Interviewer: What is the target?

Designer: A GIY-YIG domain-containing protein from Bacteroidota. The site lies mainly on lysine-rich helices near its C-terminus, along with a connecting loop and a nearby strand.

Interviewer: The target sequence is: MAWTYILESEKLNKYYIGACHKKLNDRVLAHNSGKYGSQRFTSQTSDWKLILRLECEDYAHSIRLERKIKSMKSRKYIQNLLKYEDMRQRVIKQTRDI

The starting design, an 82-residue minibinder, is: MFDESEFDDDRFDDFVEELLAEEPGMLDILKAVVESPNEEGRRLFQRLIRRARARGIDPPDSVLLELFIMAAFDLYQRRKRQ

In silico complex, binder last:
């Protein structure tokens, strides 16, 4: 079981997209605690909130999905993923087999 | 890390509004083609890509296609609420 996830920081007005194999809640806490080092993007603040999680078939799928969402480079695309289940299902299916 | 610096959502929105003013049913065709891909839809996407690039909207073709699909979903949902 693996996850592609999106965090939001209201303080930075930024999104972070990541992928994980296990324990998504522990991963979010680690981002907020700064345990990944001061030079990591997420270490700039401690107010990261999980706003979306997408269940993937395996870790490789979660990496492909993460890359696809990042490649859009569009805040509006992320906002519409939050609004529309059909968009979420479309991108999950698109990345399942490639 | 999410890099937001290259794509201009506002310029894309302006372009979509121009398309809708010129061809009001275009996004309905787009939505239908996503559900059942065909040659007409492929030609429409190629035309829209060329027009977007002429306006300086130049992400990779696959990104631009998904942005058009996003616009079609968003327009469809707005019409349903009316």
């Amino acid at each position: 079981m693996a996850w592609t996830y999106i965090l939001e920081s209201e303080k930075l007005n930024k999104y972070y997209i990541g992928a994980c194999h296990k324990k998504l809640n522990d991963r979010v806490l680690a981002h907020n605690s700064g345990k990944y080092g001061s030079q990591r993007f997420t270490s700039q603040t401690s107010d990261w909130k999980l706003i979306l999680r997408l269940e993937c078939e395996d870790y490789a799928h979660s990496i492909r999905l993460e890359r696809k969402i990042k490649s859009m480079k569009s805040r509006k695309y992320i906002q519409n993923l939050l609004k529309y289940e059909d968009m979420r299902q479309r991108v999950i299916k698109q990345t399942r087999d490639i | 890390m999410f890099d937001e610096s290259e794509f201009d959502d506002d310029r894309f929105d302006d372009f979509v509004e121009e398309l809708l003013a010129e061809e009001p049913g275009m996004l309905d065709i787009l939505k239908a083609v996503v559900e059942s891909p065909n040659e007409e839809g492929r030609r429409l996407f190629q035309r829209l890509i060329r027009r977007a690039r002429a306006r300086g909207i130049d992400p990779p073709d696959s990104v631009l296609l998904e942005l058009f699909i996003m616009a079609a979903f968003d327009l469809y949902q707005r019409r349903k609420r009316q």

How do they meet?

Designer: The binder's N-terminal loop and helix 1 lie along target Lys73 to Lys76, while its helix 4 runs from target Met72 to Tyr84. All structures here are modeled, and every binding effect is a prediction drawn from them, not a measurement.

Interviewer: Each variant alters the binder and is compared with the running best, initially the starting design. What about phenylalanine 7 to glutamine with leucine 67 to asparagine?

Designer: Computed binding goes down. Binder Phe7 rests against target Lys73, and binder Leu67 against target Met72. Polar amides probably suit those greasy contacts less well, but the variant has no reliable placement in which to check.

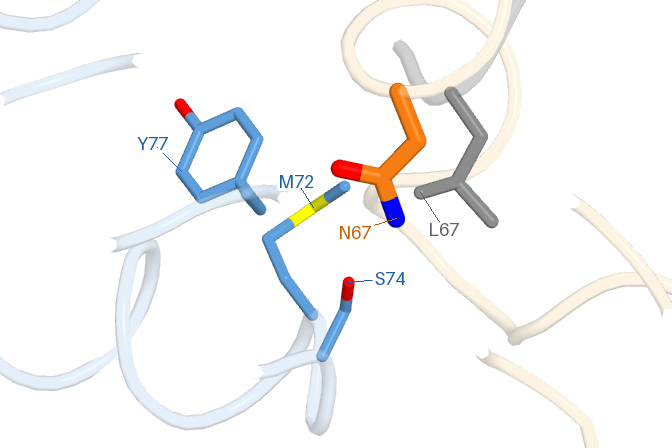
Leucine 67 to asparagine near target Met72, Ser74 and Tyr77, with the old side chain gray, the new one orange and the target's residues blue. Here and below, any dashes link polar atoms that lie close in one sampled model; the text follows the consensus of the predictions, so the two can differ.

Interviewer: Phenylalanine 2 to tryptophan, valine 63 to serine and leucine 67 to phenylalanine?

Designer: That is a poorer predicted binder, and its position is uncertain. Binder Phe2 nestles among target residues including Tyr15, Ile17 and Ile78, where tryptophan may be too big. The other substitutions reshape the binder's hydrophobic cover over target Met72, so the cause could lie at either end.

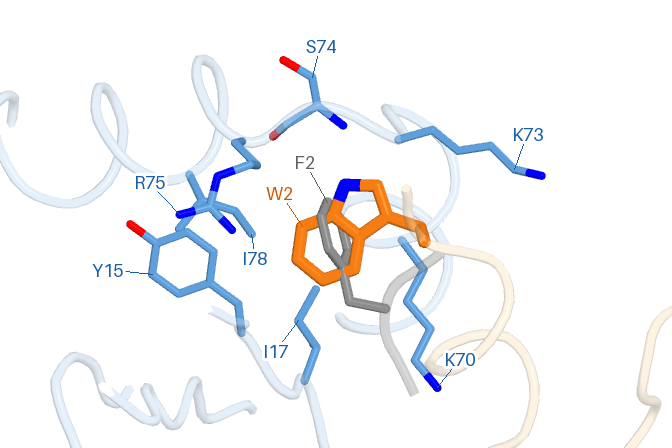
Phenylalanine 2 to tryptophan among target Tyr15, Ile17, Lys73 and Ile78.

Interviewer: Phenylalanine 7 to tryptophan, plus phenylalanine 73 to proline?

Designer: The pair is expected to hurt, and no clear binding arrangement emerges. Binder Phe73 lies against target Asp86 and Met87. Proline removes that ring and lacks the backbone hydrogen a helix needs, so it may distort helix 4. The larger ring at position 7, by target Lys73, could also contribute.

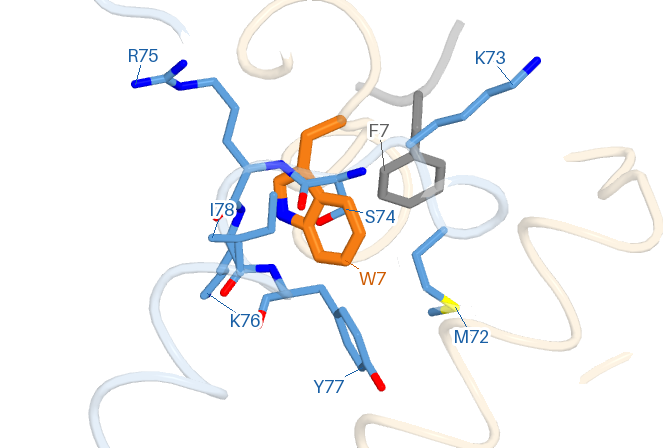
Phenylalanine 7 to tryptophan beside target Met72, Lys73 and Ser74.

Interviewer: Phenylalanine 2 to valine, valine 63 to isoleucine, glutamate 66 to glutamine and phenylalanine 73 to valine?

Designer: This variant comes out behind in the prediction, with no dependable pose. Two contacting rings shrink, a side chain facing target Met72 grows, and binder Glu66 loses the charge behind its salt bridge to target Arg90. Any of these might matter. The starting design remains the running best.

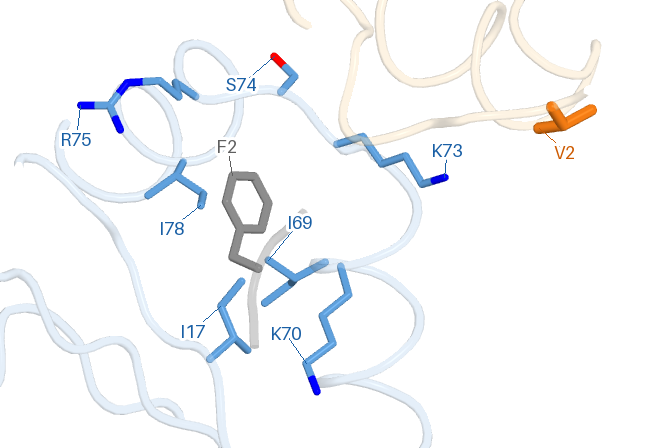
Phenylalanine 2 to valine near target Ile17, Lys70, Lys73 and Ile78.

Interviewer: Methionine 1 to glutamine and methionine 70 to serine?

Designer: Computed binding goes up sharply, making this the running best. Binder Met70 sits among target Lys76, Tyr77, Asn80 and Met87. The much smaller serine keeps touching Met87 and hydrogen bonds to Asn80 through both side chain and backbone. Binder Gln1 leaves target Phe41 for Tyr16 and bonds to the Ile17 backbone. Binder Phe7 also gains a backbone hydrogen bond with target Lys73. A small polar residue may let helix 4 seat better, though the two substitutions share the credit.

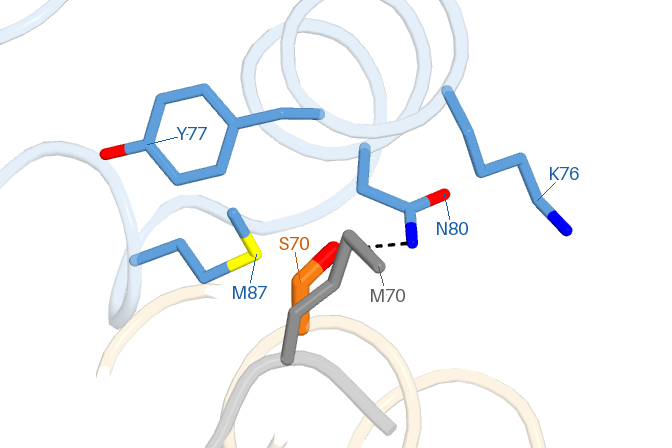
Methionine 70 to serine among target Lys76, Tyr77, Asn80 and Met87.

Interviewer: Aspartate 9 to tyrosine with glutamine 77 to isoleucine?

Designer: These are predicted to be very damaging. Binder Asp9 hydrogen bonds to target Ser74 and the Lys76 backbone, whereas tyrosine only grazes target Lys73 and Ser74. The binder shifts, and its Asp13 takes over those hydrogen bonds but loses its salt bridge to Lys76. Position 77 still meets target Tyr84, so losing the short acid is the likelier cause.

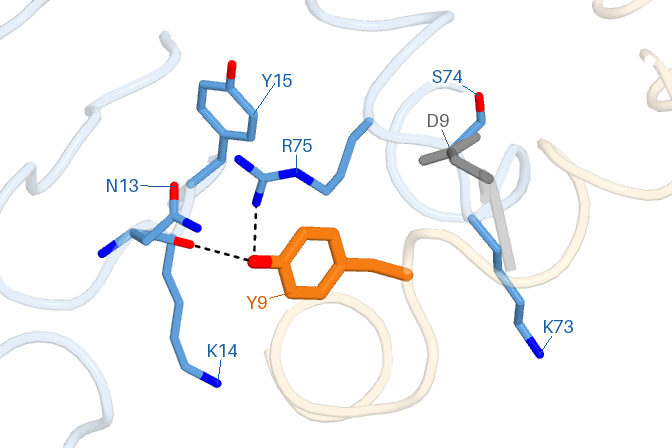
Aspartate 9 to tyrosine near target Lys73, Ser74 and Arg75.

Interviewer: Phenylalanine 2 to isoleucine, glutamate 6 to aspartate, isoleucine 69 to tyrosine and phenylalanine 73 to methionine?

Designer: The set is predicted to be tolerated, with essentially no change, and is not carried forward. Binder Ile2 still reaches target Ile17 and Ile78, and binder Met73 still covers target Tyr84 and Met87. Binder Tyr69 adds contact with Met87, while the shorter binder Asp6 loses the salt bridge to target Lys73. Gains and losses may cancel.

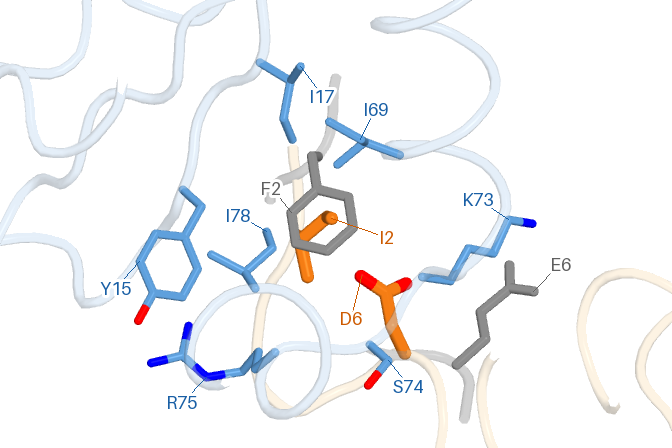
Phenylalanine 2 to isoleucine and glutamate 6 to aspartate near target Tyr15, Ile17, Lys73 and Ile78.

Interviewer: Phenylalanine 7 to tryptophan, this time with leucine 65 to tyrosine?

Designer: The variant falls behind in the prediction. Binder Trp7 leans on target Met72 and Lys73, giving up the backbone hydrogen bond to Lys73 and the contact with Ser74. Position 65 just brushes target Arg90 either way, which suggests that the bulkier ring at 7 pulls the loop out of place.

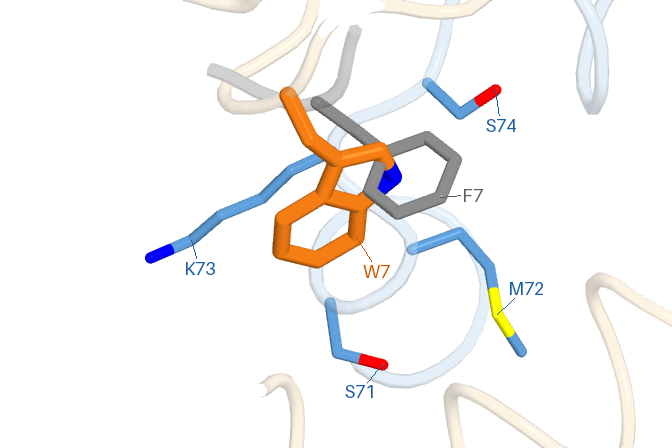
Phenylalanine 7 to tryptophan beside target Ser71, Met72, Lys73 and Ser74.

Interviewer: What if aspartate 13, glutamate 66 and isoleucine 69 all go to tyrosine?

Designer: Computed binding goes down steeply, and the model cannot place the binder with confidence. Binder Asp13 pairs with target Lys76, and binder Glu66 with target Arg90. Neutral tyrosine can make neither salt bridge. Since Tyr69 has already appeared in a tolerated variant, the missing acids are the stronger suspects.

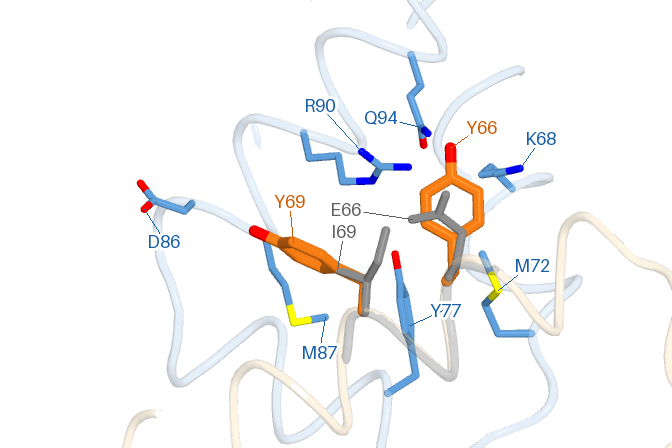
Glutamate 66 to tyrosine and isoleucine 69 to tyrosine near target Met72, Met87, Arg90 and Gln94.

Interviewer: Phenylalanine 7 to tyrosine and leucine 67 to valine?

Designer: It is a much poorer predicted binder, without a settled pose. Tyrosine adds a hydroxyl beside target Ser74. Valine is shorter than binder Leu67, which now touches target Tyr77, and is less suited to helices. Still, the old contacts don't explain so large a drop.

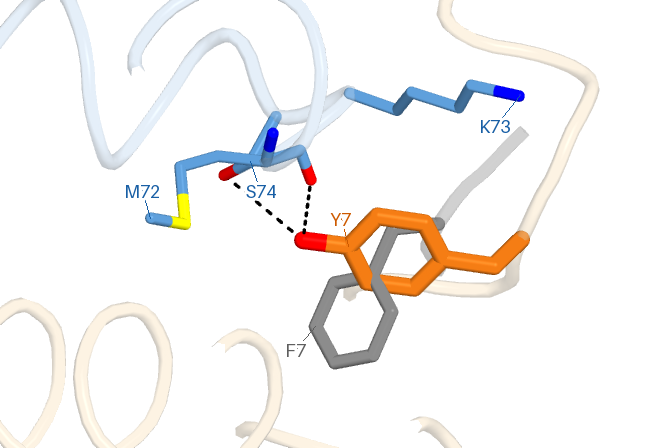
Phenylalanine 7 to tyrosine beside target Met72, Lys73 and Ser74.

Interviewer: Serine 70 to tyrosine with aspartate 74 to glutamine?

Designer: Those are expected to hurt badly, and where the variant binds is unclear. Tyrosine probably crowds the spot where binder Ser70 bonds to target Asn80. Binder Asp74 makes salt bridges to target Lys76 and Lys83, which glutamine cannot keep, as well as hydrogen bonds to Asn80 and Tyr84.

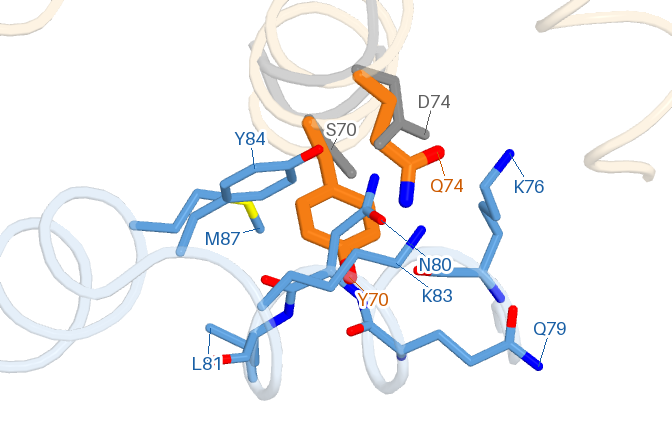
Serine 70 to tyrosine and aspartate 74 to glutamine near target Lys76, Asn80, Lys83 and Tyr84.

Interviewer: Glutamate 66 to aspartate and glutamine 77 to methionine?

Designer: This pair comes out ahead in the prediction and becomes the running best. Binder Asp66 keeps the links to target Met72, Arg90 and Gln94 and adds a salt bridge to Lys68, so the shorter acid seems well placed between two positive charges. Binder Met77 lies against target Tyr84 as glutamine did and may contribute too. The gain comes although binder Phe7 loses its backbone bond.

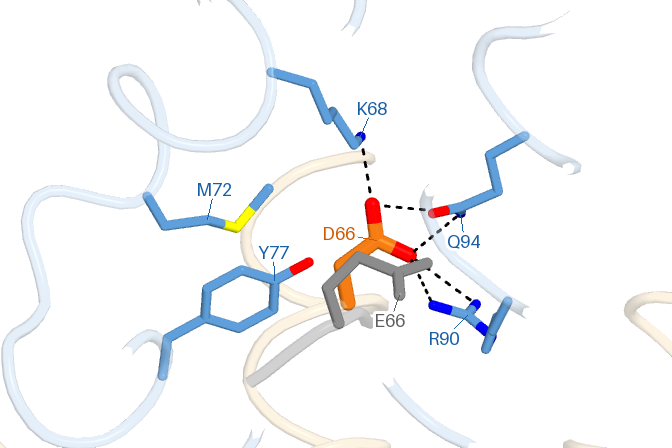
Glutamate 66 to aspartate among target Lys68, Met72, Arg90 and Gln94.

Interviewer: Serine 5 to proline, valine 34 to alanine and methionine 77 to histidine?

Designer: Together they are predicted to be advantageous, giving a new running best. Binder His77 keeps the contact with target Tyr84 and adds a hydrogen bond to Asp86, which methionine's side chain cannot offer. In helix 2, binder Val34 hardly reaches target Arg90, but Ala34 bonds to it through the backbone, perhaps because less bulk allows a closer approach. Binder Pro5 has no lasting target contact, though nearby Phe7 regains its backbone bond and Phe2 slips off target Tyr15 and Ile78.

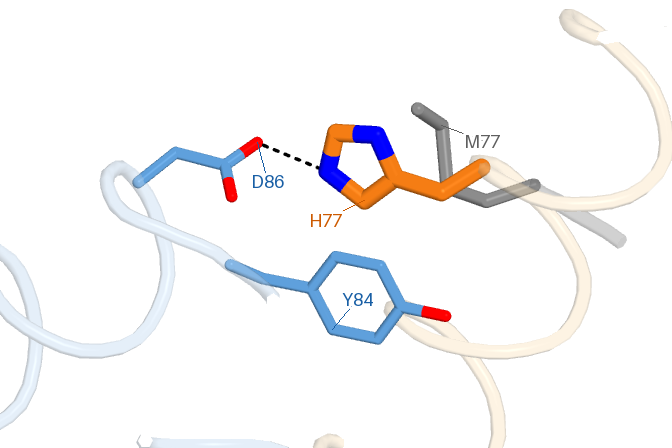
Methionine 77 to histidine beside target Tyr84 and Asp86.

Interviewer: Phenylalanine 7 to tryptophan, alanine 34 to glutamate, leucine 67 to valine and histidine 77 to methionine?

Designer: Computed binding goes down a long way, leaving no trustworthy pose. The histidine's bond to target Asp86 is removed, and the substitutions at 7 and 67 have both featured in earlier predicted losses. Glutamate might seem a natural partner for target Arg90, but the existing bond uses the binder's backbone, and a long side chain could obstruct it.

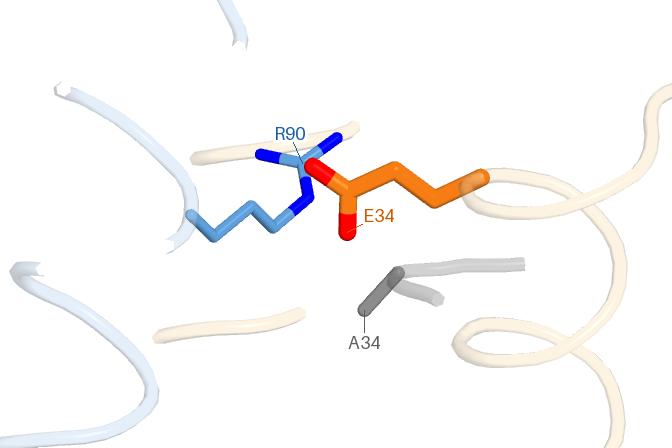
Alanine 34 to glutamate beside target Arg90.

Interviewer: Glutamate 4 to glycine, serine 36 to glutamate, isoleucine 49 to threonine and alanine 71 to glutamine?

Designer: The result is a better predicted binder and takes over as the running best. None of the replaced residues holds a persistent target contact. Afterward, binder Gly4 and Gln71 merely skim target Lys73 and Lys76, respectively. The effect may be indirect, with glycine letting the loop adjust: binder Asp3 gains a backbone hydrogen bond to Lys73, and Phe2 picks up target Ser74 and Ile78.

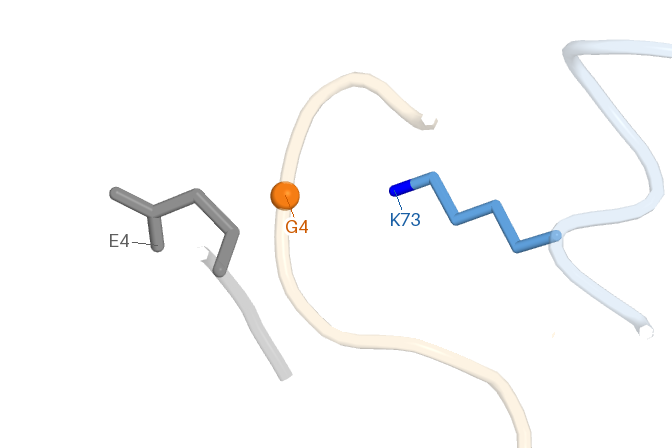
Glutamate 4 to glycine near target Lys73.

Interviewer: Aspartate 3 to proline, glutamate 6 to alanine, phenylalanine 7 to alanine and aspartate 66 to arginine?

Designer: The combination is predicted to be severely damaging, and its placement is unresolved. Arginine puts a positive charge where binder Asp66 bridges target Lys68 and Arg90, so repulsion is likely. The other substitutions stiffen the loop and trim side chains touching target Lys73 to Arg75, so the blame cannot be isolated.

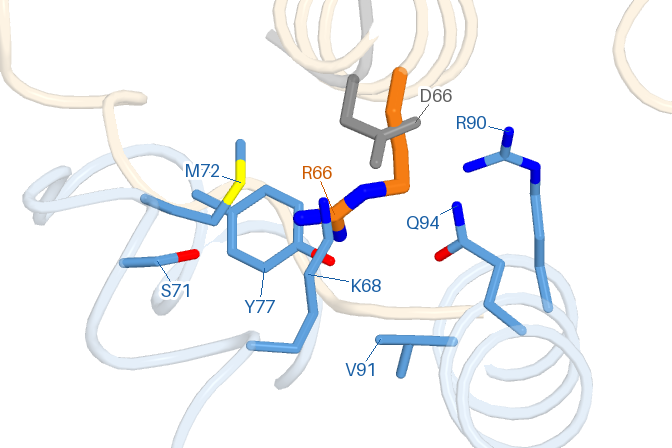
Aspartate 66 to arginine among target Lys68, Met72, Arg90 and Gln94.

Interviewer: Which design is best overall?

Designer: The variant that introduces Gly4, with the earlier gains carried forward. It comes out far ahead of the start in the prediction, and its modeled interface is confident.

Its sequence is: QFDGPEFDDDRFDDFVEELLAEEPGMLDILKAVAEEPNEEGRRLFQRLTRRARARGIDPPDSVLLDLFISQAFDLYHRRKRQ

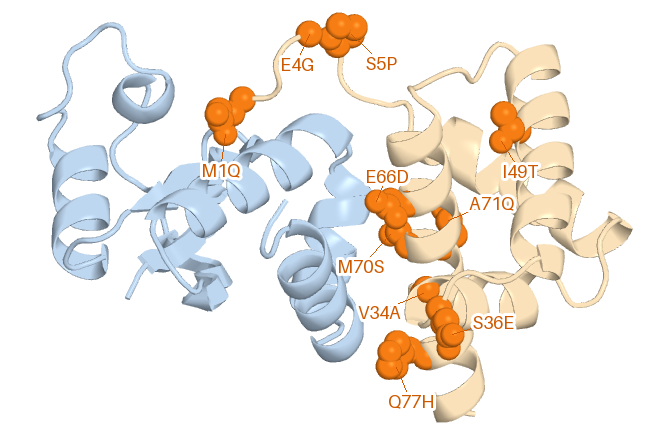
The final complex, with the target pale blue, the binder pale orange and side chains that differ from the start as orange spheres.

Interviewer: So what does this target want from a binder?

Designer: With the caution that substitutions always come in groups, the predictions favor acids facing its basic surface: binder Asp9 and Asp13 by target Ser74 and Lys76, and binder Asp66 between target Lys68 and Arg90. They favor a small polar residue at binder 70 and aspartate at 74 by target Asn80, histidine at 77 by target Tyr84 and Asp86, and alanine at 34 by target Arg90.

Hydrophobic contact comes from binder Phe2 and Phe7 around target Lys73, binder Val63 and Leu67 over target Met72, and binder Phe73 on target Met87. Isoleucine at 2 and methionine at 73 look tolerable. The predictions argue against removing or reversing those key negative charges, putting bulk at 9 or 70, replacing Phe7 or Leu67, and placing proline within helix 4.